The target is a DUF4440 domain-containing protein from Pseudomonadota.

Target sequence: MVGYDSEAVAQQIRAEFDRYEAALVGNDVAALIGFFRPDAQAIRMMTGSGLYGIEEIANFRKTRDATDMARDLLRVEIRVLAADIAVATAEYRRTGSGLNGAQTQVWQRGPEGWKIACAHVSLEG

Starting nanobody sequence: QGQLVESGGGLVQPGGSLRLSCADAGDLFPFYWMAWYRQAPGKERELVARITSAGSPKYADFVKGRFTISRDNAKSTLYLQMNSLKPEDTAMYYCARLTFFGERIEDAYWGQGTRVTVSA

Predicted starting complex, target first:
């Protein structure tokens, strides 16, 4: 694909990132599941373990302890890698516990729009 | 992953109507793109209609407004309303759960199919 507008892609990804943050803070389980590609290729890594496929991700979201989800975003960066691939990164601090964390999200454009293909979340212990 | 079970096929006269249903036993139905495909004897399986997780439909050209795909996420059920049926619509009809790209037939998860026969 030649001539794609990387600034437009970055704006689309920032909008998706912001919607994800709102869903996270509100613990909107259905929305959080829906941001991931809906198949076996979705990956969500966390400190010490990983979730492989939309079914494991969905089960995690349904059973997760959501008592310390609110966070302050300290830095957000978006890198457009192709017309259909972008990376969003965040450095954040949990407001309840004060723990610092980081998240990487790899977004992939599908027929229905942008979905997270792979994410990694780390949190200071 | 939930099993897909189609129903509603049968024998119908030209000009008649049928409503196909496909029940998804799993609880992730709302997140999937879903589709109906058909296969006539001696032919390749072909797309009839697909519907996004958000409910946005698209149809094969041969449908020409005669069929309507829909979904009921609360019941985890996909539908195909077929009106103005023609003998050319005779085929085995399959419900499919599509992958993220929706483009690789070999990567779709298929139901067992329901037979539609349109004969005078």
């Amino acid at each position: 694909m030649v001539g794609y507008d990387s600034e437009a892609v970055a704006q689309q990804i920032r909008a998706e990132f912001d919607r994800y943050e709102a869903a996270l803070v509100g613990n909107d389980v259905a929305a959080l599941i829906g941001f991931f590609r809906p198949d076996a290729q979705a990956i969500r890594m966390m400190t010490g373990s990983g979730l492989y496929g939309i079914e494991e991700i969905a089960n995690f979201r349904k059973t997760r302890d959501a008592t310390d989800m609110a966070r302050d975003l300290l830095r957000v960066e978006i890198r457009v890698l192709a017309a259909d691939i972008a990376v969003a990164t965040a450095e954040y601090r949990r407001t309840g516990s004060g723990l610092n964390g980081a998240q990487t999200q790899v977004w992939q454009r599908g027929p229905e729009g942008w979905k997270i293909a792979c994410a990694h979340v780390s949190l200071e212990g | 992953q939930g099993q897909l079970v189609e129903s509603g096929g049968g024998l119908v006269q030209p000009g008649g109507s049928l409503r196909l249903s496909c029940a998804d036993a799993g609880d992730l139905f709302p997140f999937y793109w879903m589709a109906w495909y058909r296969q006539a004897p001696g032919k390749e399986r072909e797309l009839v209609a697909r519907i996004t997780s958000a409910g946005s439909p698209k149809y094969a050209d041969f449908v020409k407004g005669r069929f309507t795909i829909s979904r009921d996420n609360a019941k985890s059920t996909l539908y195909l309303q077929m009106n103005s049926l023609k003998p050319e619509d005779t085929a085995m009809y399959y419900c499919a759960r599509l992958t993220f790209f929706g483009e690789r037939i070999e990567d779709a998860y298929w139901g067992q199919g329901t037979r539609v026969t349109v004969s005078a």

All structures and binding effects here are model predictions, and experiments might show something different.

The first variant combines L28Y in the binder's CDR1 with F100M in CDR3, numbering each chain sequentially. Relative to the starting design, the pair seems to disfavor predicted complex formation. One substitution replaces a branched side chain with a phenol ring, and the other replaces a ring with a flexible chain. Neither design can be placed reliably on the target, so contacts cannot explain the difference. The start remains the running best.

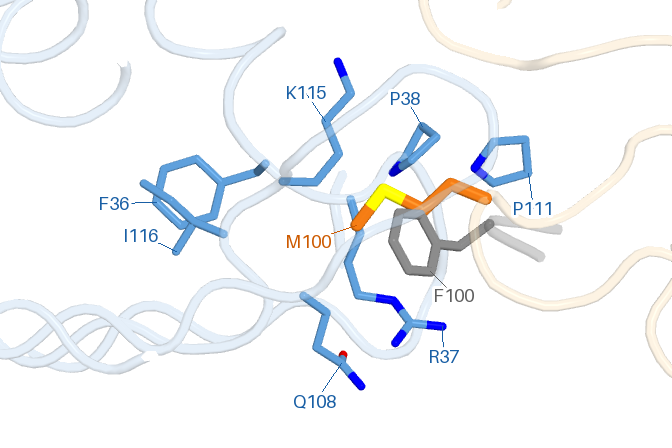
F100M is shown with the old side chain in gray, the new one in orange and target residues, including R37, P38, Q108 and P111, in blue. In every panel, a dashed line is a polar contact in that particular model; the description keeps to bonds found in a majority of the models.

Benchmarked against the running best, the S53T variant ranks about equally for predicted binding. Threonine keeps the hydroxyl of this CDR2 residue and adds a methyl group. T53 makes no consistent contact with the target, which fits a neutral result, and serine is retained.

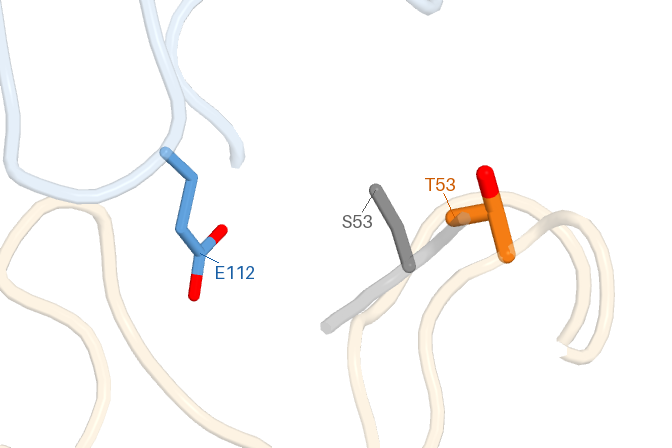
S53T is shown with target residue E112.

If you make F101L in CDR3, predicted binding goes up. Where the start had no well-defined placement, this variant has one, with L101 just grazing target Q108, R109 and G110. Such light contact is unlikely to supply much binding itself, so the smaller leucine may instead let the surrounding loop settle where a rigid ring did not. F101L is carried forward in the new running best.

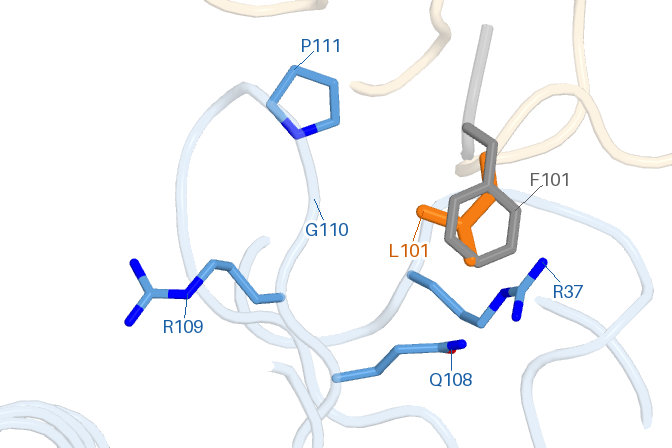
F101L is shown with target R37 and the stretch from Q108 to P111.

On this new background, it would seem that S53T leaves predicted affinity about where it was. Binder S53 hydrogen bonds to E112 in a target loop, and T53 does the same. A backbone hydrogen bond from neighboring binder A54 to E112 disappears at little apparent cost. Either small hydroxyl side chain appears to suit the glutamate, and the running best keeps S53.

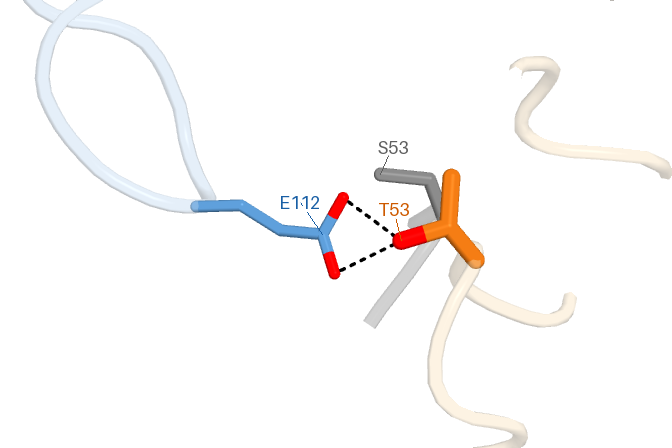
S53T, made on the F101L background, is shown with target E112.

In comparison to the running best, the binder carrying L101S shows a large loss of predicted affinity. Leucine only brushes target Q108 to G110, yet with serine the binder has no reliable placement at all. Small size alone therefore cannot explain leucine's advantage over phenylalanine. Taken together, the three residues suggest a preference for a medium-sized, nonpolar side chain.

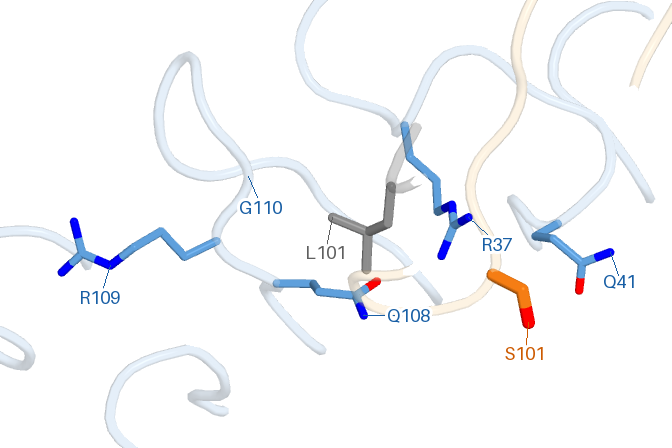
L101S is laid onto the earlier design's pose, with target R37, Q41, Q108, R109 and G110.

Against the target, the form with D27E and Y32M in CDR1 is predicted to perform far worse than the running best. Before the change, binder D27 forms a salt bridge with target K62, while binder Y32 rests against target P38 and hydrogen bonds to E55. Afterward, the arrangement of the complex is uncertain. Glutamate keeps the charge but holds it farther out, and methionine gives up both ring and hydroxyl. Either could be responsible, and neither is kept.

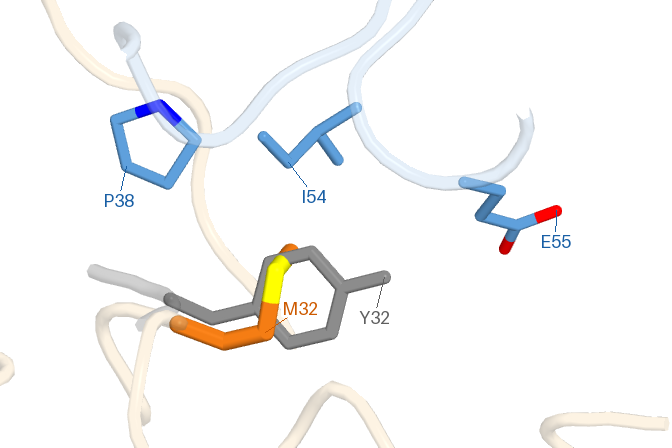
Y32M is shown with target P38, I54 and E55.

Relative to the running best, Y32F together with T52K seems to strongly disfavor predicted complex formation. Binder T52, in CDR2, lies against target E112 and hydrogen bonds to it, whereas the variant finds no clear binding position. A lysine near a glutamate may look attractive, but its long chain may not fit where a compact threonine does. Y32F also removes the hydroxyl that bonds to target E55, so this variant alone cannot assign the blame. The pair is set aside.

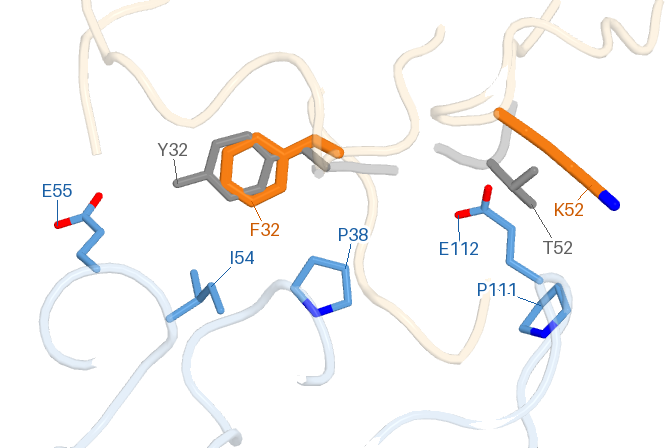
Y32F and T52K are shown with target P38, I54, E55, P111 and E112.

Benchmarked against the running best, the variant with L28H and F100Q ranks far lower for predicted binding. Binder L28 sits against I54, E55 and A58 on a target helix. Binder F100 spreads across target R37, P38, Q108 to G110 and K115, and its backbone hydrogen bonds to D39. Both substitutions put polar groups where nonpolar surfaces do the packing, which may be why the variant no longer docks in a defined way.

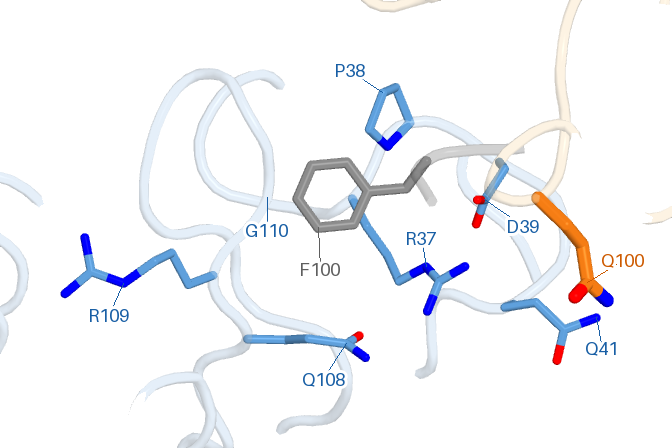
F100Q is laid onto the earlier design's pose, with target residues including R37 to D39 and Q108 to G110.

If you make L28N alone, predicted binding goes down sharply. Leucine's fit against target I54, E55 and A58 gives way to an unresolved complex. Asparagine is branched like leucine and only somewhat smaller, but its amide needs water or hydrogen-bond partners. This single substitution suggests that the helix surface calls for a nonpolar partner.

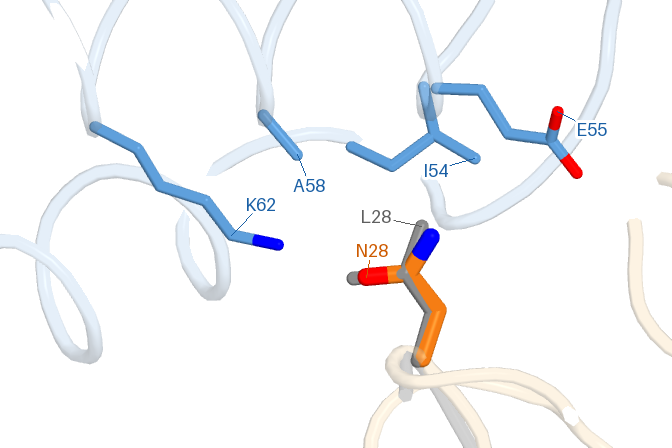
L28N is laid onto the earlier design's pose, with target I54, E55, A58 and K62.

It would seem that L28F leaves predicted affinity much lower. Phenylalanine is nonpolar too, yet no dependable arrangement replaces leucine's contacts with the target helix. Hydrophobicity is apparently not enough, and a broad, flat ring may be the wrong size or shape for the surface around target A58. The running best keeps L28.

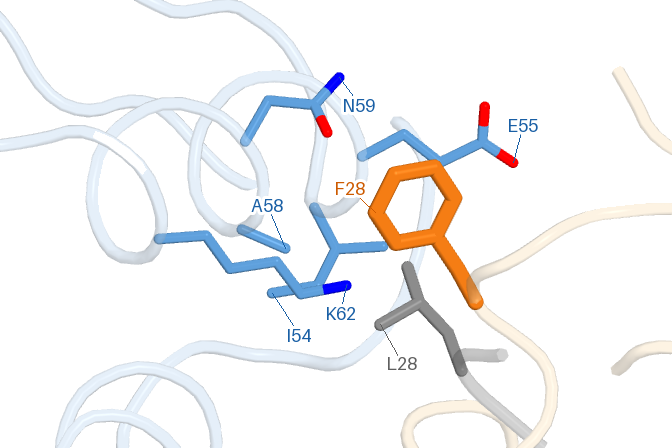
L28F is shown with target I54, E55, A58, N59 and K62.

In comparison to the running best, the binder carrying Y32F and W33L in CDR1 shows a gain in predicted affinity. F32 stays against target P38 but gives up the hydrogen bond to E55. L33 touches both target P111 and E112, where tryptophan touched only P111, and the backbone bond from binder A54 to E112 is lost. A better fit against this target loop may outweigh the missing bonds, though neither substitution is tested alone. Since F32 is tolerated here, T52K becomes the likelier cause of the earlier pair's loss. Y32F and W33L join F101L in the running best.

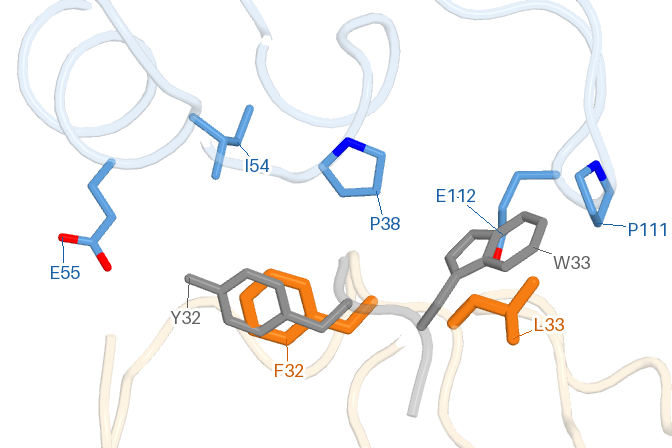
Y32F and W33L are shown with target P38, I54, E55, P111 and E112.

Against the target, the form with F100Y and E106I in CDR3 is predicted to perform better than the running best. On the current background, binder F100 contacts only target P111. Y100 reaches P38, G110, P111 and E112, and its backbone hydrogen bonds to target R37. Binder E103 also comes to rest on target G110.

Meanwhile, binder E106 has a salt bridge with target R37 but sits near the like charge of D39. I106 has no lasting target contact, so attraction and repulsion go together. The gain could come from broader packing, relief of the charge clash or both, and both substitutions are carried forward.

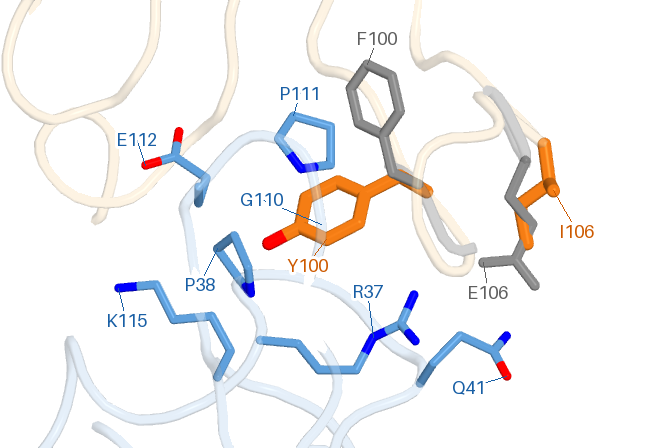
F100Y and E106I are shown with target residues including R37, P38 and G110 to E112.

Relative to the running best, F32V with Y100N seems to strongly disfavor predicted complex formation. Both original rings lean on target P38, and Y100 also covers target G110 to E112. With the smaller side chains, the binder's position becomes uncertain. Aromatic faces generally pack well against proline, and valine and asparagine probably cannot supply the same surface, although their effects are not separated here.

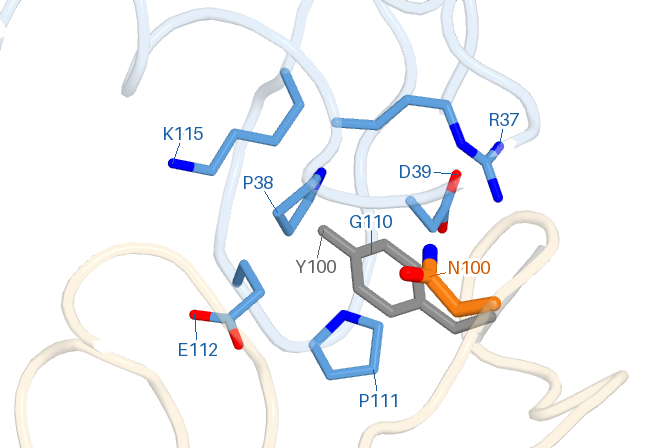
Y100N is shown with target R37 to D39, G110 to E112 and K115.

Benchmarked against the running best, the variant with L28Q and Y100F ranks far lower for predicted binding. It has no trustworthy placement to compare with L28 on the target helix and Y100 across the target loops. A polar amide at position 28 recalls L28N and is a plausible cause, but removing the tyrosine hydroxyl may contribute too. Neither substitution is kept.

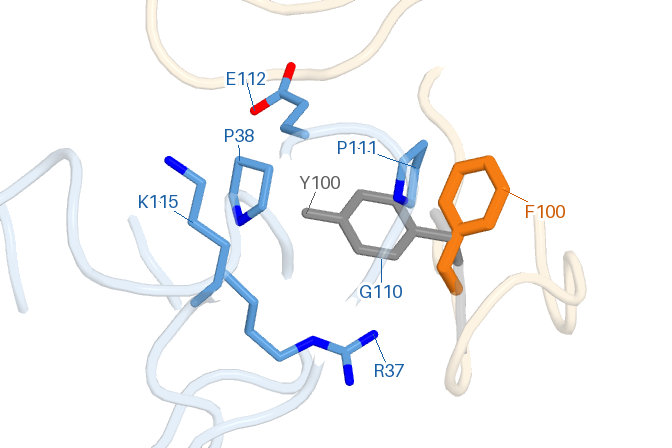
Y100F, from the variant with L28Q, is shown with target R37, P38, G110 to E112 and K115.

If you make S53T and Y100F together, predicted binding goes down steeply. T53 keeps serine's backbone and side-chain hydrogen bonds to target E112 and adds packing against it. F100 keeps the backbone bond to target R37, but its packing shrinks to P111 alone. Binder R50 also loses touch with target P111, and binder E103 with target G110. Because S53T was about neutral on earlier backgrounds, Y100F is the likelier cause. No hydrogen bond from the tyrosine hydroxyl to the target appears, so the contacts leave its exact role unexplained.

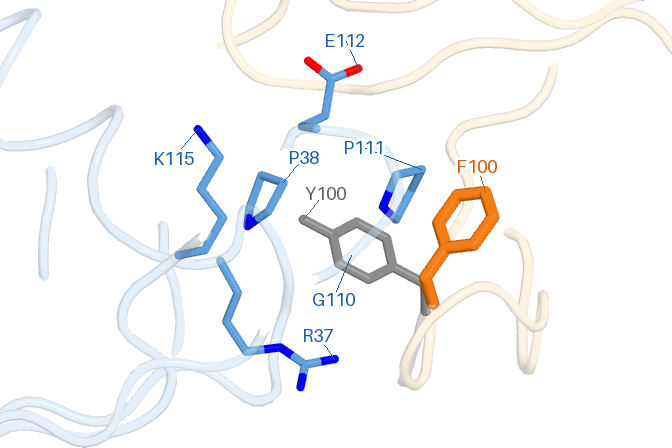
Y100F, from the variant with S53T, is shown with target R37, P38, G110 to E112 and K115.

The best design overall carries Y32F, W33L, F100Y, F101L and E106I. It ranks far above the start for predicted binding, and its interface is modelled with moderate confidence.

Final sequence: QGQLVESGGGLVQPGGSLRLSCADAGDLFPFFLMAWYRQAPGKERELVARITSAGSPKYADFVKGRFTISRDNAKSTLYLQMNSLKPEDTAMYYCARLTYLGERIIDAYWGQGTRVTVSA

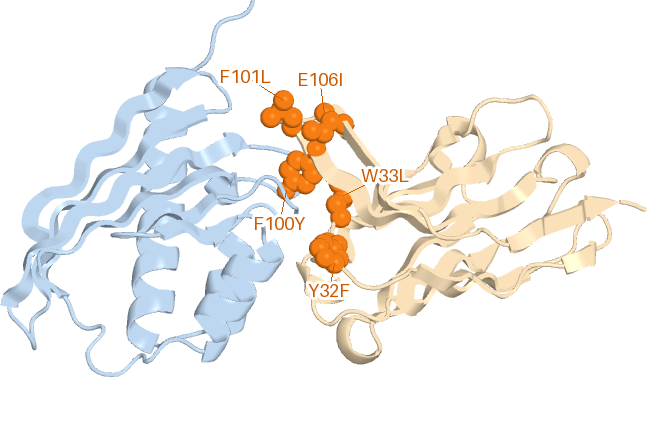
The final complex is shown with the target in pale blue, the binder in pale orange and the side chains that differ from the start as orange spheres.

Along the target's helices, the predictions favor nonpolar packing with polar contacts beside it. Binder L28 fits against target I54, E55 and A58, and binder F31, which was never varied, covers target A30, I33 and G34. Binder D27 pairs with target K62, and the backbone of binder Q1 bonds to target E55.

At the target's loops, the predictions favor aromatic rings at binder positions 32 and 100 against target P38, with Y100 extending over G110 to E112. Leucine suits binder position 33 beside target P111, and compact hydroxyl residues at binder positions 52 and 53 suit target E112. Leucine is also preferred at binder position 101 despite its scant contact, while the salt bridge from position 106 appears dispensable alongside Y100.

The predictions argue against polar or aromatic replacements for L28, and against serine or phenylalanine at 101. Less directly, since the evidence comes from paired substitutions, they also discourage lysine at 52, nonaromatic residues at 32 or 100, and a return to phenylalanine at 100 in the final design.